Mutating a nanobody against a Lactobacillus Panacea domain protein

Target, a Lactobacillus antitoxin SocA-like Panacea domain-containing protein: MAESLKTQEPIAVANFVINLANENKLSVTNLQLQKILFFLQGYTLDKYQVGIVNGSFSKWQYGPVQRNVYRTFRDNGASPITNEYSDAYFDELGQFKTQTPEMKSIDNNVRDVLKSLVLKLLRIPVWKLVDLTHKDPSWCNYKDEIMEYQASDYRNEEIESCFVNNEAELK

Starting nanobody (VHH): QLQLVESGGGLVQAGGSLRLSCTASGSTSNSGWFRQGPGKEREFVASIRSDGGKIYYVDSVKGRFTISRDNAKNTLYLQMNSLKSEDTAVYYCAAIRTVLGQPSRHWGKGTRVTVSS

In silico complex, binder last:
């Protein structure tokens, strides 16, 4: 019997990775975060038939990118991300409010498996993660289109296959 | 460090109109107008998100005031029509900016609006 997984807001998954890095005294950059989210997506597509990230991944020069997550943390540049993202707004009474996107409705067993995978990915050098994506047909077969800013987003089958093809190096 | 500069205030007769502007030195995610009348606490007037999505107004200005923004110019507007003497106040621009995951609220110095009857 497969445990169910519900798709999550991209920023909620990003915050999960960032918080886990902080709890374990590891760092994560925006570039690294994108690759970790991509391989998490591939893993969850393979294991649960549902991608954990509710959103698509674009094919960029340095590999897969979740555009919303990229833009949210763009101001960090190449520096480690130290804080999770919190949305802030004025409510209908004009009060300053914050809301922190978090993953919801995930079984503890599934969450523990995701934690284990994220911790392993956080310890892989980012240029290795980039290299694994570049060597996969889902990226390298589209290199010309990528360099011309013309490539379509990753299909789910490509994301899953990239994870499966590299599973021995990611675990 | 975000600078907000309001303009467009002045003296106007009841029933008249004014358009306030607020230019920010950088991009913001959520912006609004607040006002402080003589002897009163600062109160909320209107807010708008950077994507033009959710807009809120205090009930006393609904139908008379319109908030808008021009993201290319980093400028927030408040069109005030059918002005009443109770609209007399210093109007403040407010904006939210997030720096390295830490959101904060920033204020302009205000522009005075006086509505004479």

The site centered on a target strand running from Asp87 to Asp91, the turn after it and the returning strand that carries Phe96. Binder Asn30, Phe34, Ser47, Ala94, Ile96 and Arg105 surrounded target Phe90, while binder Leu100 reached target Asn76 and Asn83. Numbering is sequential along each chain and follows no antibody scheme. All structures and outcomes here were computed, and none was measured at the bench.

The predicted outcome of Asn30Ile, Tyr56Asp and Arg105Glu was a large loss of binding. Binder Asn30 had rested on target Tyr89 and Phe90, Tyr56 on target Asp91 and Glu92, and Arg105 on target Phe90 and Phe96. The variant could not be placed reliably, so its contacts were unknown. New carboxylates beside acidic and aromatic surfaces were plausible liabilities, but none was tested alone. The starting sequence remained the working design.

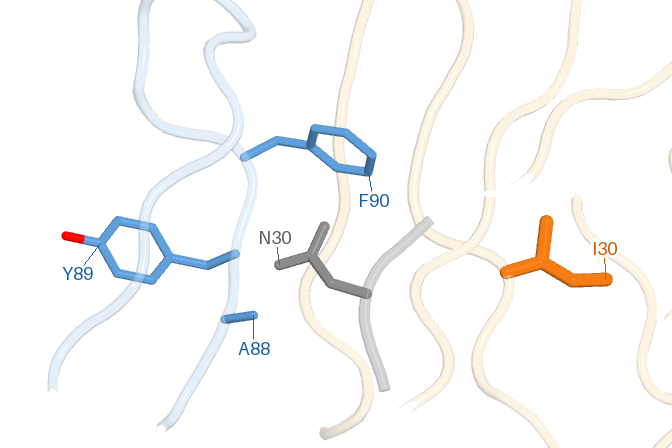
Asn30Ile overlaid on the earlier pose near target Ala88, Tyr89 and Phe90, with the old side chain gray, the new one orange and target residues blue. These views use one predicted model apiece and draw its polar contacts as dashes; the text counts only contacts that most of the models share.

Asn30Asp with Leu100Tyr improved predicted binding. Binder Asp30 still lay against target Tyr89 and Phe90 and added a hydrogen bond to the Phe90 backbone, a natural role for a carboxylate facing a strand edge. Binder Tyr100 stayed on target Asn76 without the former backbone bond to Asn83. Binder Gly101 gained a backbone pairing with target Ser86, while binder Arg49 lost its salt bridge to target Asp87. The new hydrogen bonds may have outweighed the losses. Both mutations entered the working design.

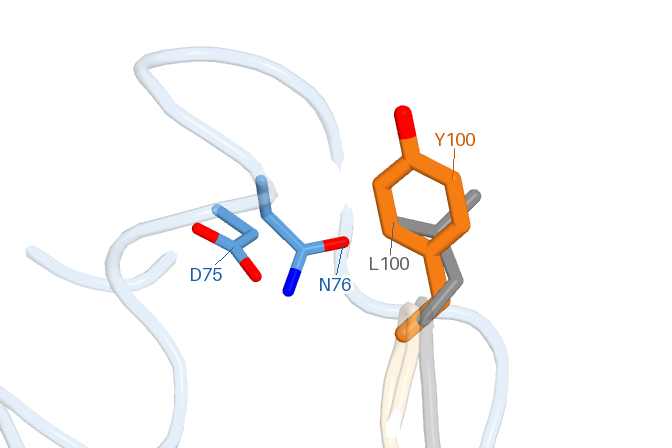
Leu100Tyr beside target Asp75 and Asn76.

Following Tyr56Phe, Ile96Leu and Arg105Ser, the modelled complex was about equally stable. Binder Phe56 kept the tyrosine's partners, and binder Leu96, like isoleucine, covered target Ala88, Tyr89, Phe90 and Phe96. The short Ser105 left target Phe90 and only grazed Phe96. Shifts elsewhere, including a hydrogen bond from binder Thr98 to the target Ser86 backbone, may have compensated. The mutations were not kept.

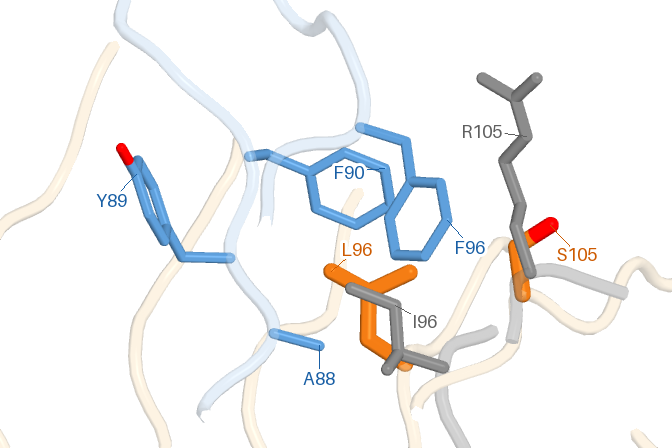
Ile96Leu and Arg105Ser with target Ala88, Tyr89, Phe90 and Phe96.

Ala95Pro with Thr98Ile was computed to be strongly unfavorable for binding. Binder Ala95 had only brushed target Phe90, and binder Thr98 had leaned on target Tyr85. No dependable pose emerged for comparison. Proline removes a backbone hydrogen bond donor and might have distorted the strand leading into the binder's long third loop, though this pair could not separate the two effects. The variant was dropped.

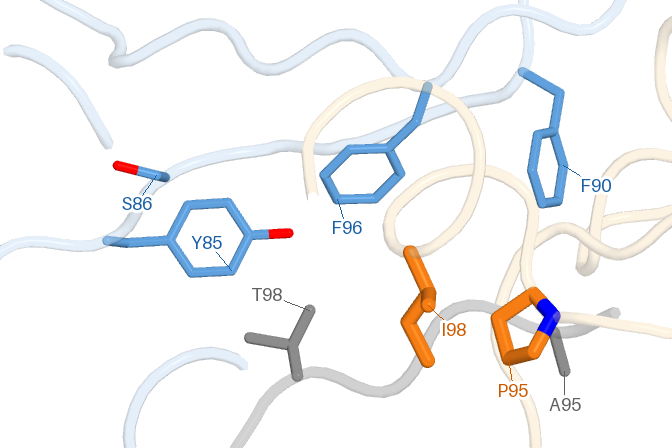
Thr98Ile and Ala95Pro overlaid on the earlier pose, with target Tyr85, Ser86, Phe90 and Phe96.

Following Gly101Trp and Arg105Val, the nanobody was expected to bind less tightly. Binder Trp101 spread over target Thr72, Phe73, Asn83 and Tyr85 and hydrogen bonded to Asn76, but the glycine's backbone pairing with target Ser86 vanished, and binder Tyr100 left target Asn76. Binder Val105 still met target Phe90 and Phe96. The bulky indole may have gained surface at the expense of the loop's fit. Neither mutation was retained.

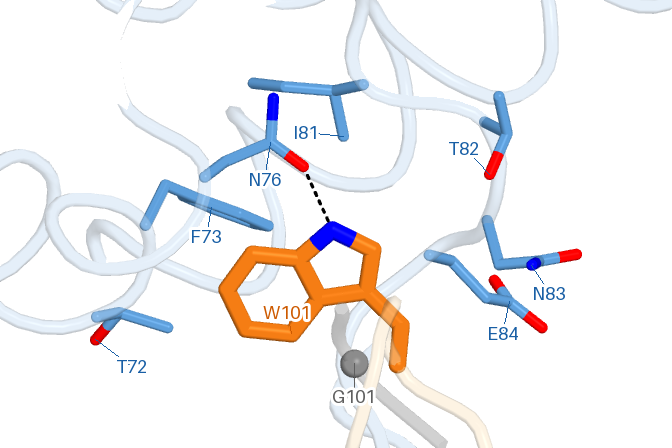
Gly101Trp among target Thr72, Phe73, Asn76 and Asn83.

The thing to know about Gln102Lys was that it left the predicted interaction essentially alone. Both side chains lay against target Asn83, and the added charge found no salt bridge. Binder Tyr100 gained a backbone hydrogen bond to that same asparagine without evident benefit. The working design kept its glutamine.

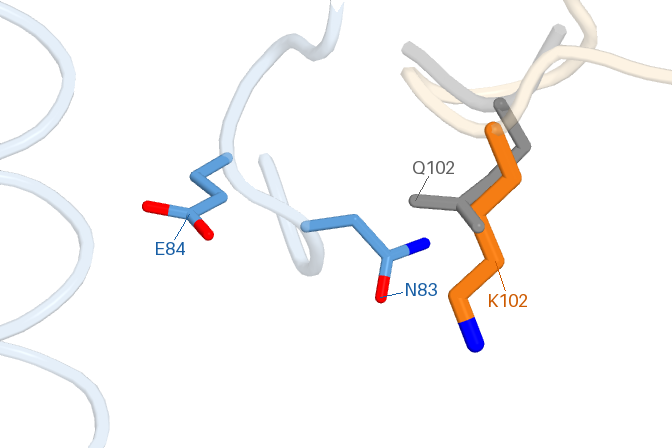
Gln102Lys next to target Asn83 and Glu84.

The outcome of Ser47Val, Pro103Asn and Ser104Trp was a severe loss of predicted binding. Binder Ser47 had contacted target Phe90, Pro103 had sat on target Ser86 and Ala88, and Ser104 had skimmed target Phe96. The variant's placement was too uncertain to read contacts from. Crowding near the phenylalanines or a looser loop without proline could have been responsible. All three were discarded.

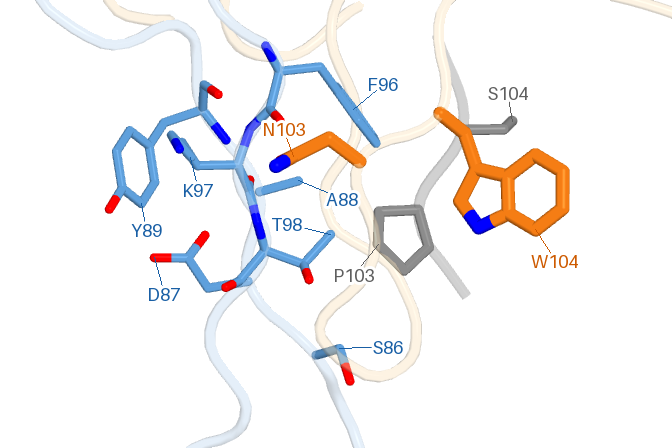
Pro103Asn and Ser104Trp overlaid on the earlier pose, near target Ser86, Ala88, Phe96 and Thr98.

Ile96Ala, Pro103Ala and Arg105Trp together weakened modelled binding. Binder Ala96 reached target Ala88 and Phe90 but no longer Tyr89 or Phe96, and binder Ala103 made only glancing contact. Binder Trp105 covered target Ala88, Phe90, Phe96 and Thr98, and the salt bridge from binder Arg49 returned, but binder Gly101 lost its pairing with target Ser86. One large ring apparently could not replace two close-fitting nonpolar side chains. The working design stood.

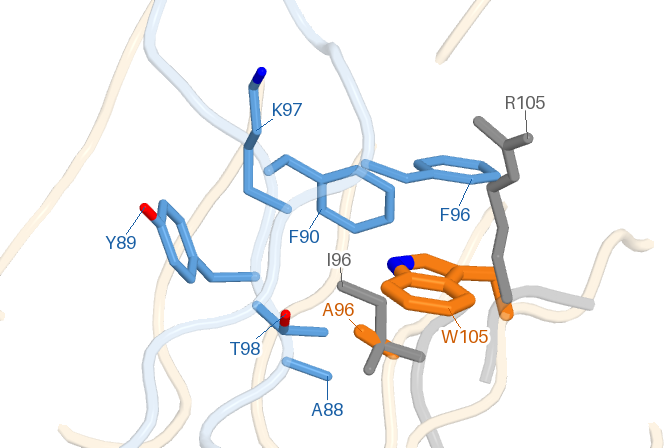
Arg105Trp and Ile96Ala against target Ala88, Tyr89, Phe90, Phe96 and Thr98.

Following Ser31Met and Tyr100Arg, the complex was predicted to be about as stable as before. Binder position 31 remained at the fringe of target Phe90 despite the longer side chain. Binder Arg100 traded the tyrosine's contact with target Asn76 for one with Asp75, without forming a salt bridge. This looked like an even exchange, and neither mutation was adopted.

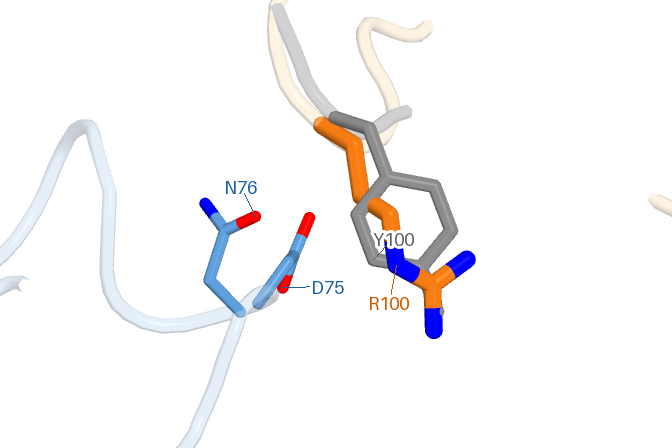
Tyr100Arg beside target Asp75 and Asn76.

Tyr56Ile was neutral for predicted binding. The isoleucine held on to target Glu92 and gave up target Asp91, suggesting that the ring's extra reach across this acidic turn contributed little. Tyrosine stayed in the working design.

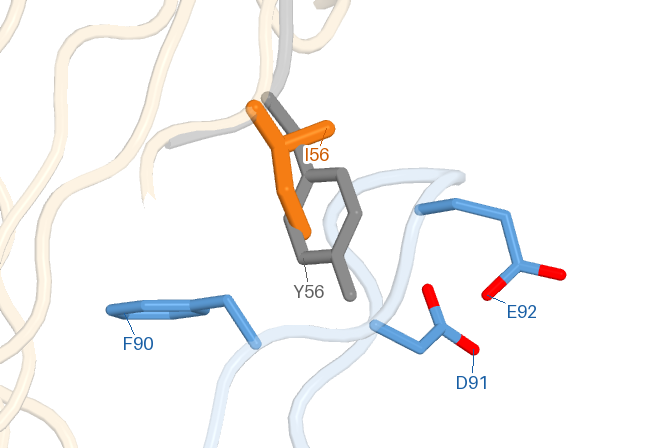
Tyr56Ile near target Phe90, Asp91 and Glu92.

Following Ser50Ala, Tyr100Arg and Arg105Pro, the nanobody was expected to hold the target less tightly. Binder position 50 had no persistent contact in either form, Arg100 stayed on target Asn76, and Pro105 still met target Phe90 and Phe96. The clearest loss was indirect: binder Asp30 no longer touched target Phe90 or bonded to its backbone. That may explain the decline, though the contacts did not show which mutation caused it. None was kept.

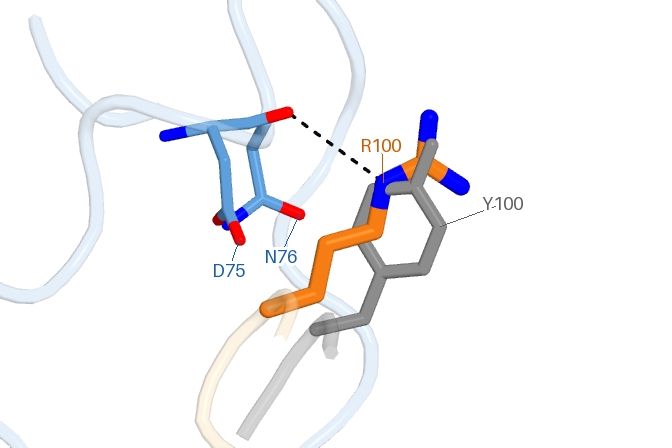
Tyr100Arg with target Asp75 and Asn76.

The main point about Arg105Ser alone was that it weakened the computed interaction. Arginine had spanned target Phe90 and Phe96, whereas serine reached only Phe96, and binder Tyr56 also slipped off target Asp91. The arginine's long stem probably supplied cover for the rings. The same serine had been tolerated alongside Tyr56Phe and Ile96Leu, so its cost seemed to depend on context. Arginine remained.

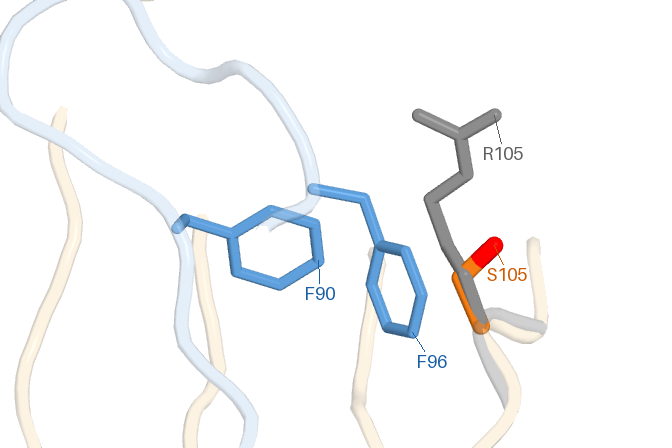
Arg105Ser facing target Phe90 and Phe96.

The predicted outcome of Asp30Ala, Tyr56Ile and Arg105Lys was a steep loss of binding. Binder Ala30 lost target Tyr89 and the hydrogen bond to the Phe90 backbone, scarcely reaching that residue at all. Binder Ile56 touched only target Glu92, and Lys105 preserved contact with both target phenylalanines. Since Tyr56Ile had been neutral alone and lysine resembles arginine, removal of the aspartate was the likeliest cause, although it was not isolated. The variant was set aside.

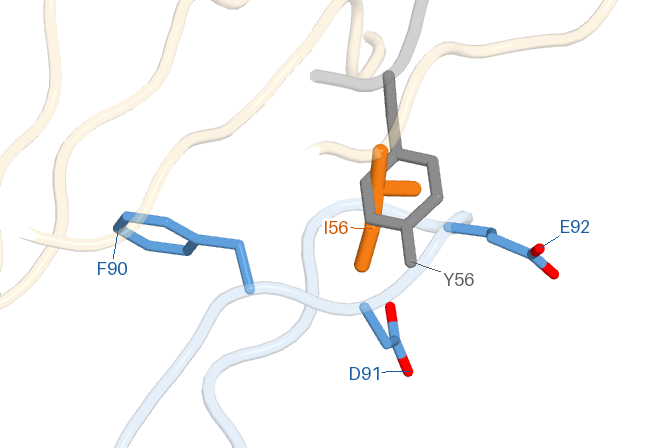
Tyr56Ile alongside target Phe90, Asp91 and Glu92.

Tyr56Phe had no real effect on predicted binding. The ring lay against target Asp91 and Glu92 with or without its hydroxyl, which therefore seemed dispensable. The working design was unchanged.

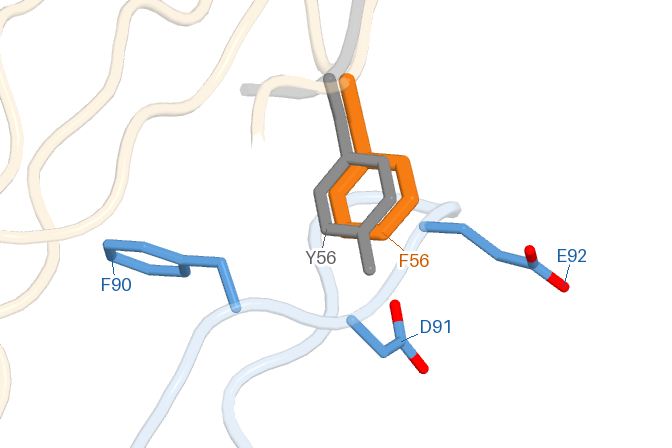
Tyr56Phe near target Phe90, Asp91 and Glu92.

Following Ser29Lys, Gln102Lys and Arg105Leu, the modelled complex was more stable. Binder Ser29 had hardly reached target Ala88, whereas Lys29 formed a salt bridge with target Asp87 and a hydrogen bond to Tyr85. Binder Leu105 covered target Phe90 and Phe96 as arginine had, now with a wholly nonpolar side chain. Binder Lys102 stayed on target Asn83, to which the binder's Tyr100 backbone again bonded. Gln102Lys had been neutral alone, so the new charge pair, the leucine or both probably supplied the gain. All three joined the working design.

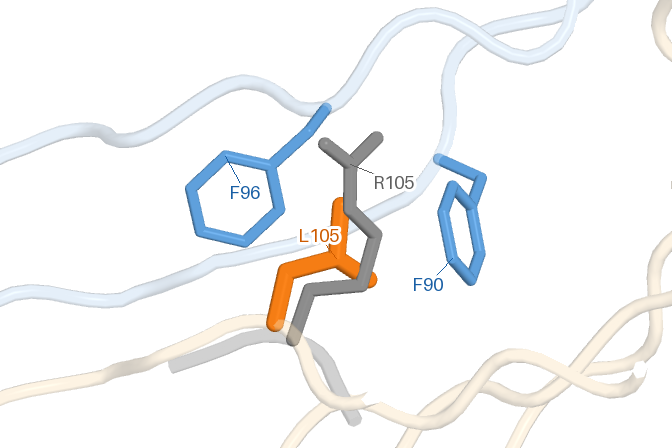
Arg105Leu facing target Phe90 and Phe96.

Ser31Leu with Ile96Glu was unfavorable for predicted binding. Binder Leu31, like the serine, stayed marginal to target Phe90. Binder Glu96 kept target Ala88, Tyr89, Phe90 and Phe96 as neighbors and even hydrogen bonded to the backbone of Tyr89 and Phe90. Those bonds probably did not repay the cost of stripping water from a carboxylate in such a nonpolar patch. Neither mutation was carried forward.

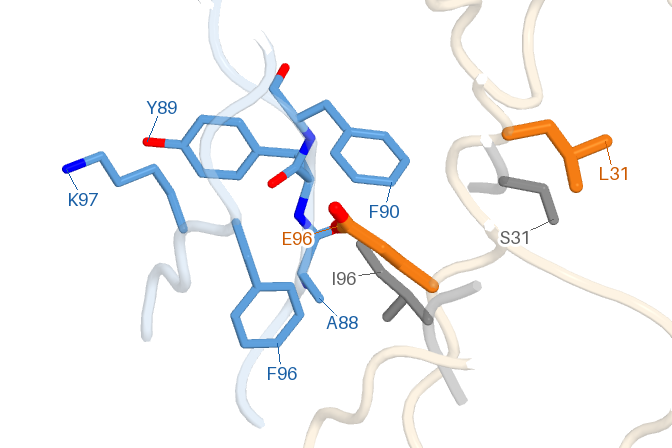
Ile96Glu and Ser31Leu with target Ala88, Tyr89, Phe90 and Phe96.

Following Thr98Ile, the nanobody was expected to bind more tightly. Binder Thr98 had rested on target Tyr85, and isoleucine kept that contact while extending to target Asp87. Its larger nonpolar surface probably fitted better against the tyrosine ring. This also pointed toward proline as the problem in the earlier pairing with Ala95Pro, although the background had since changed. The mutation was kept.

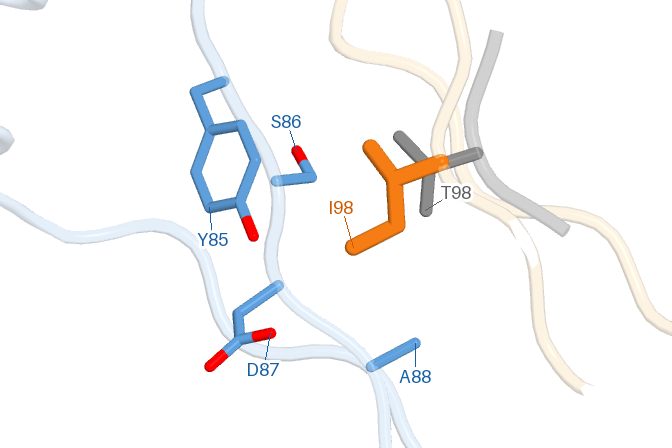
Thr98Ile beside target Tyr85, Ser86, Asp87 and Ala88.

The best design overall carried Ser29Lys, Asn30Asp, Thr98Ile, Leu100Tyr, Gln102Lys and Arg105Leu. Its predicted binding was far better than that of the start, and its interface was modelled with confidence.

Final sequence: QLQLVESGGGLVQAGGSLRLSCTASGSTKDSGWFRQGPGKEREFVASIRSDGGKIYYVDSVKGRFTISRDNAKNTLYLQMNSLKSEDTAVYYCAAIRIVYGKPSLHWGKGTRVTVSS

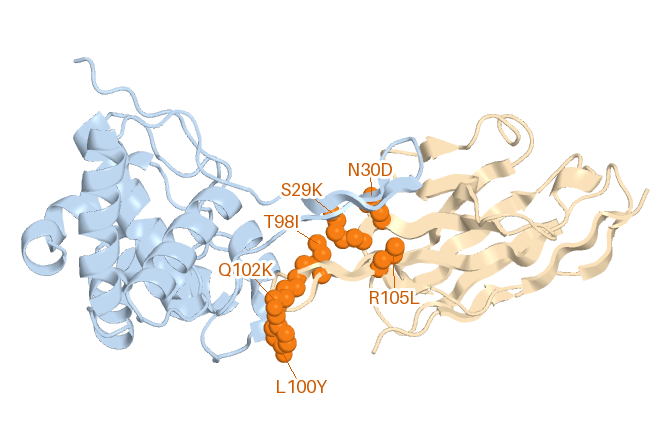
The whole final complex, with the target pale blue, the binder pale orange and side chains that differ from the start as orange spheres.

The predictions favored a binder that covered target Phe90 and Phe96 with nonpolar surface and hydrogen bonded to the nearby backbone. On the binder, that meant a medium aliphatic residue such as isoleucine at 96 and leucine at 105, supported by Phe34 and Ser47. It also meant aspartate at 30 for the target Phe90 backbone, and Gly101 and Pro103 to lay the loop against target Ser86. Around target Tyr85 and Asp87, the favored design placed a lysine at binder position 29 and an isoleucine at 98, the latter being the only gain traced to a single mutation. Binder positions 56 and 102 tolerated some substitution.

The predictions argued against alanine or a negative charge at binder position 96, losing the hydrogen bond acceptor at 30, shortening 105 to serine on its own, adding bulk at 101, introducing proline at 95 and removing it at 103. Most of those warnings came from combined mutations and remain inferences. Extra contacts did not improve predicted binding when they came with a charge in the nonpolar patch or a lost backbone pairing.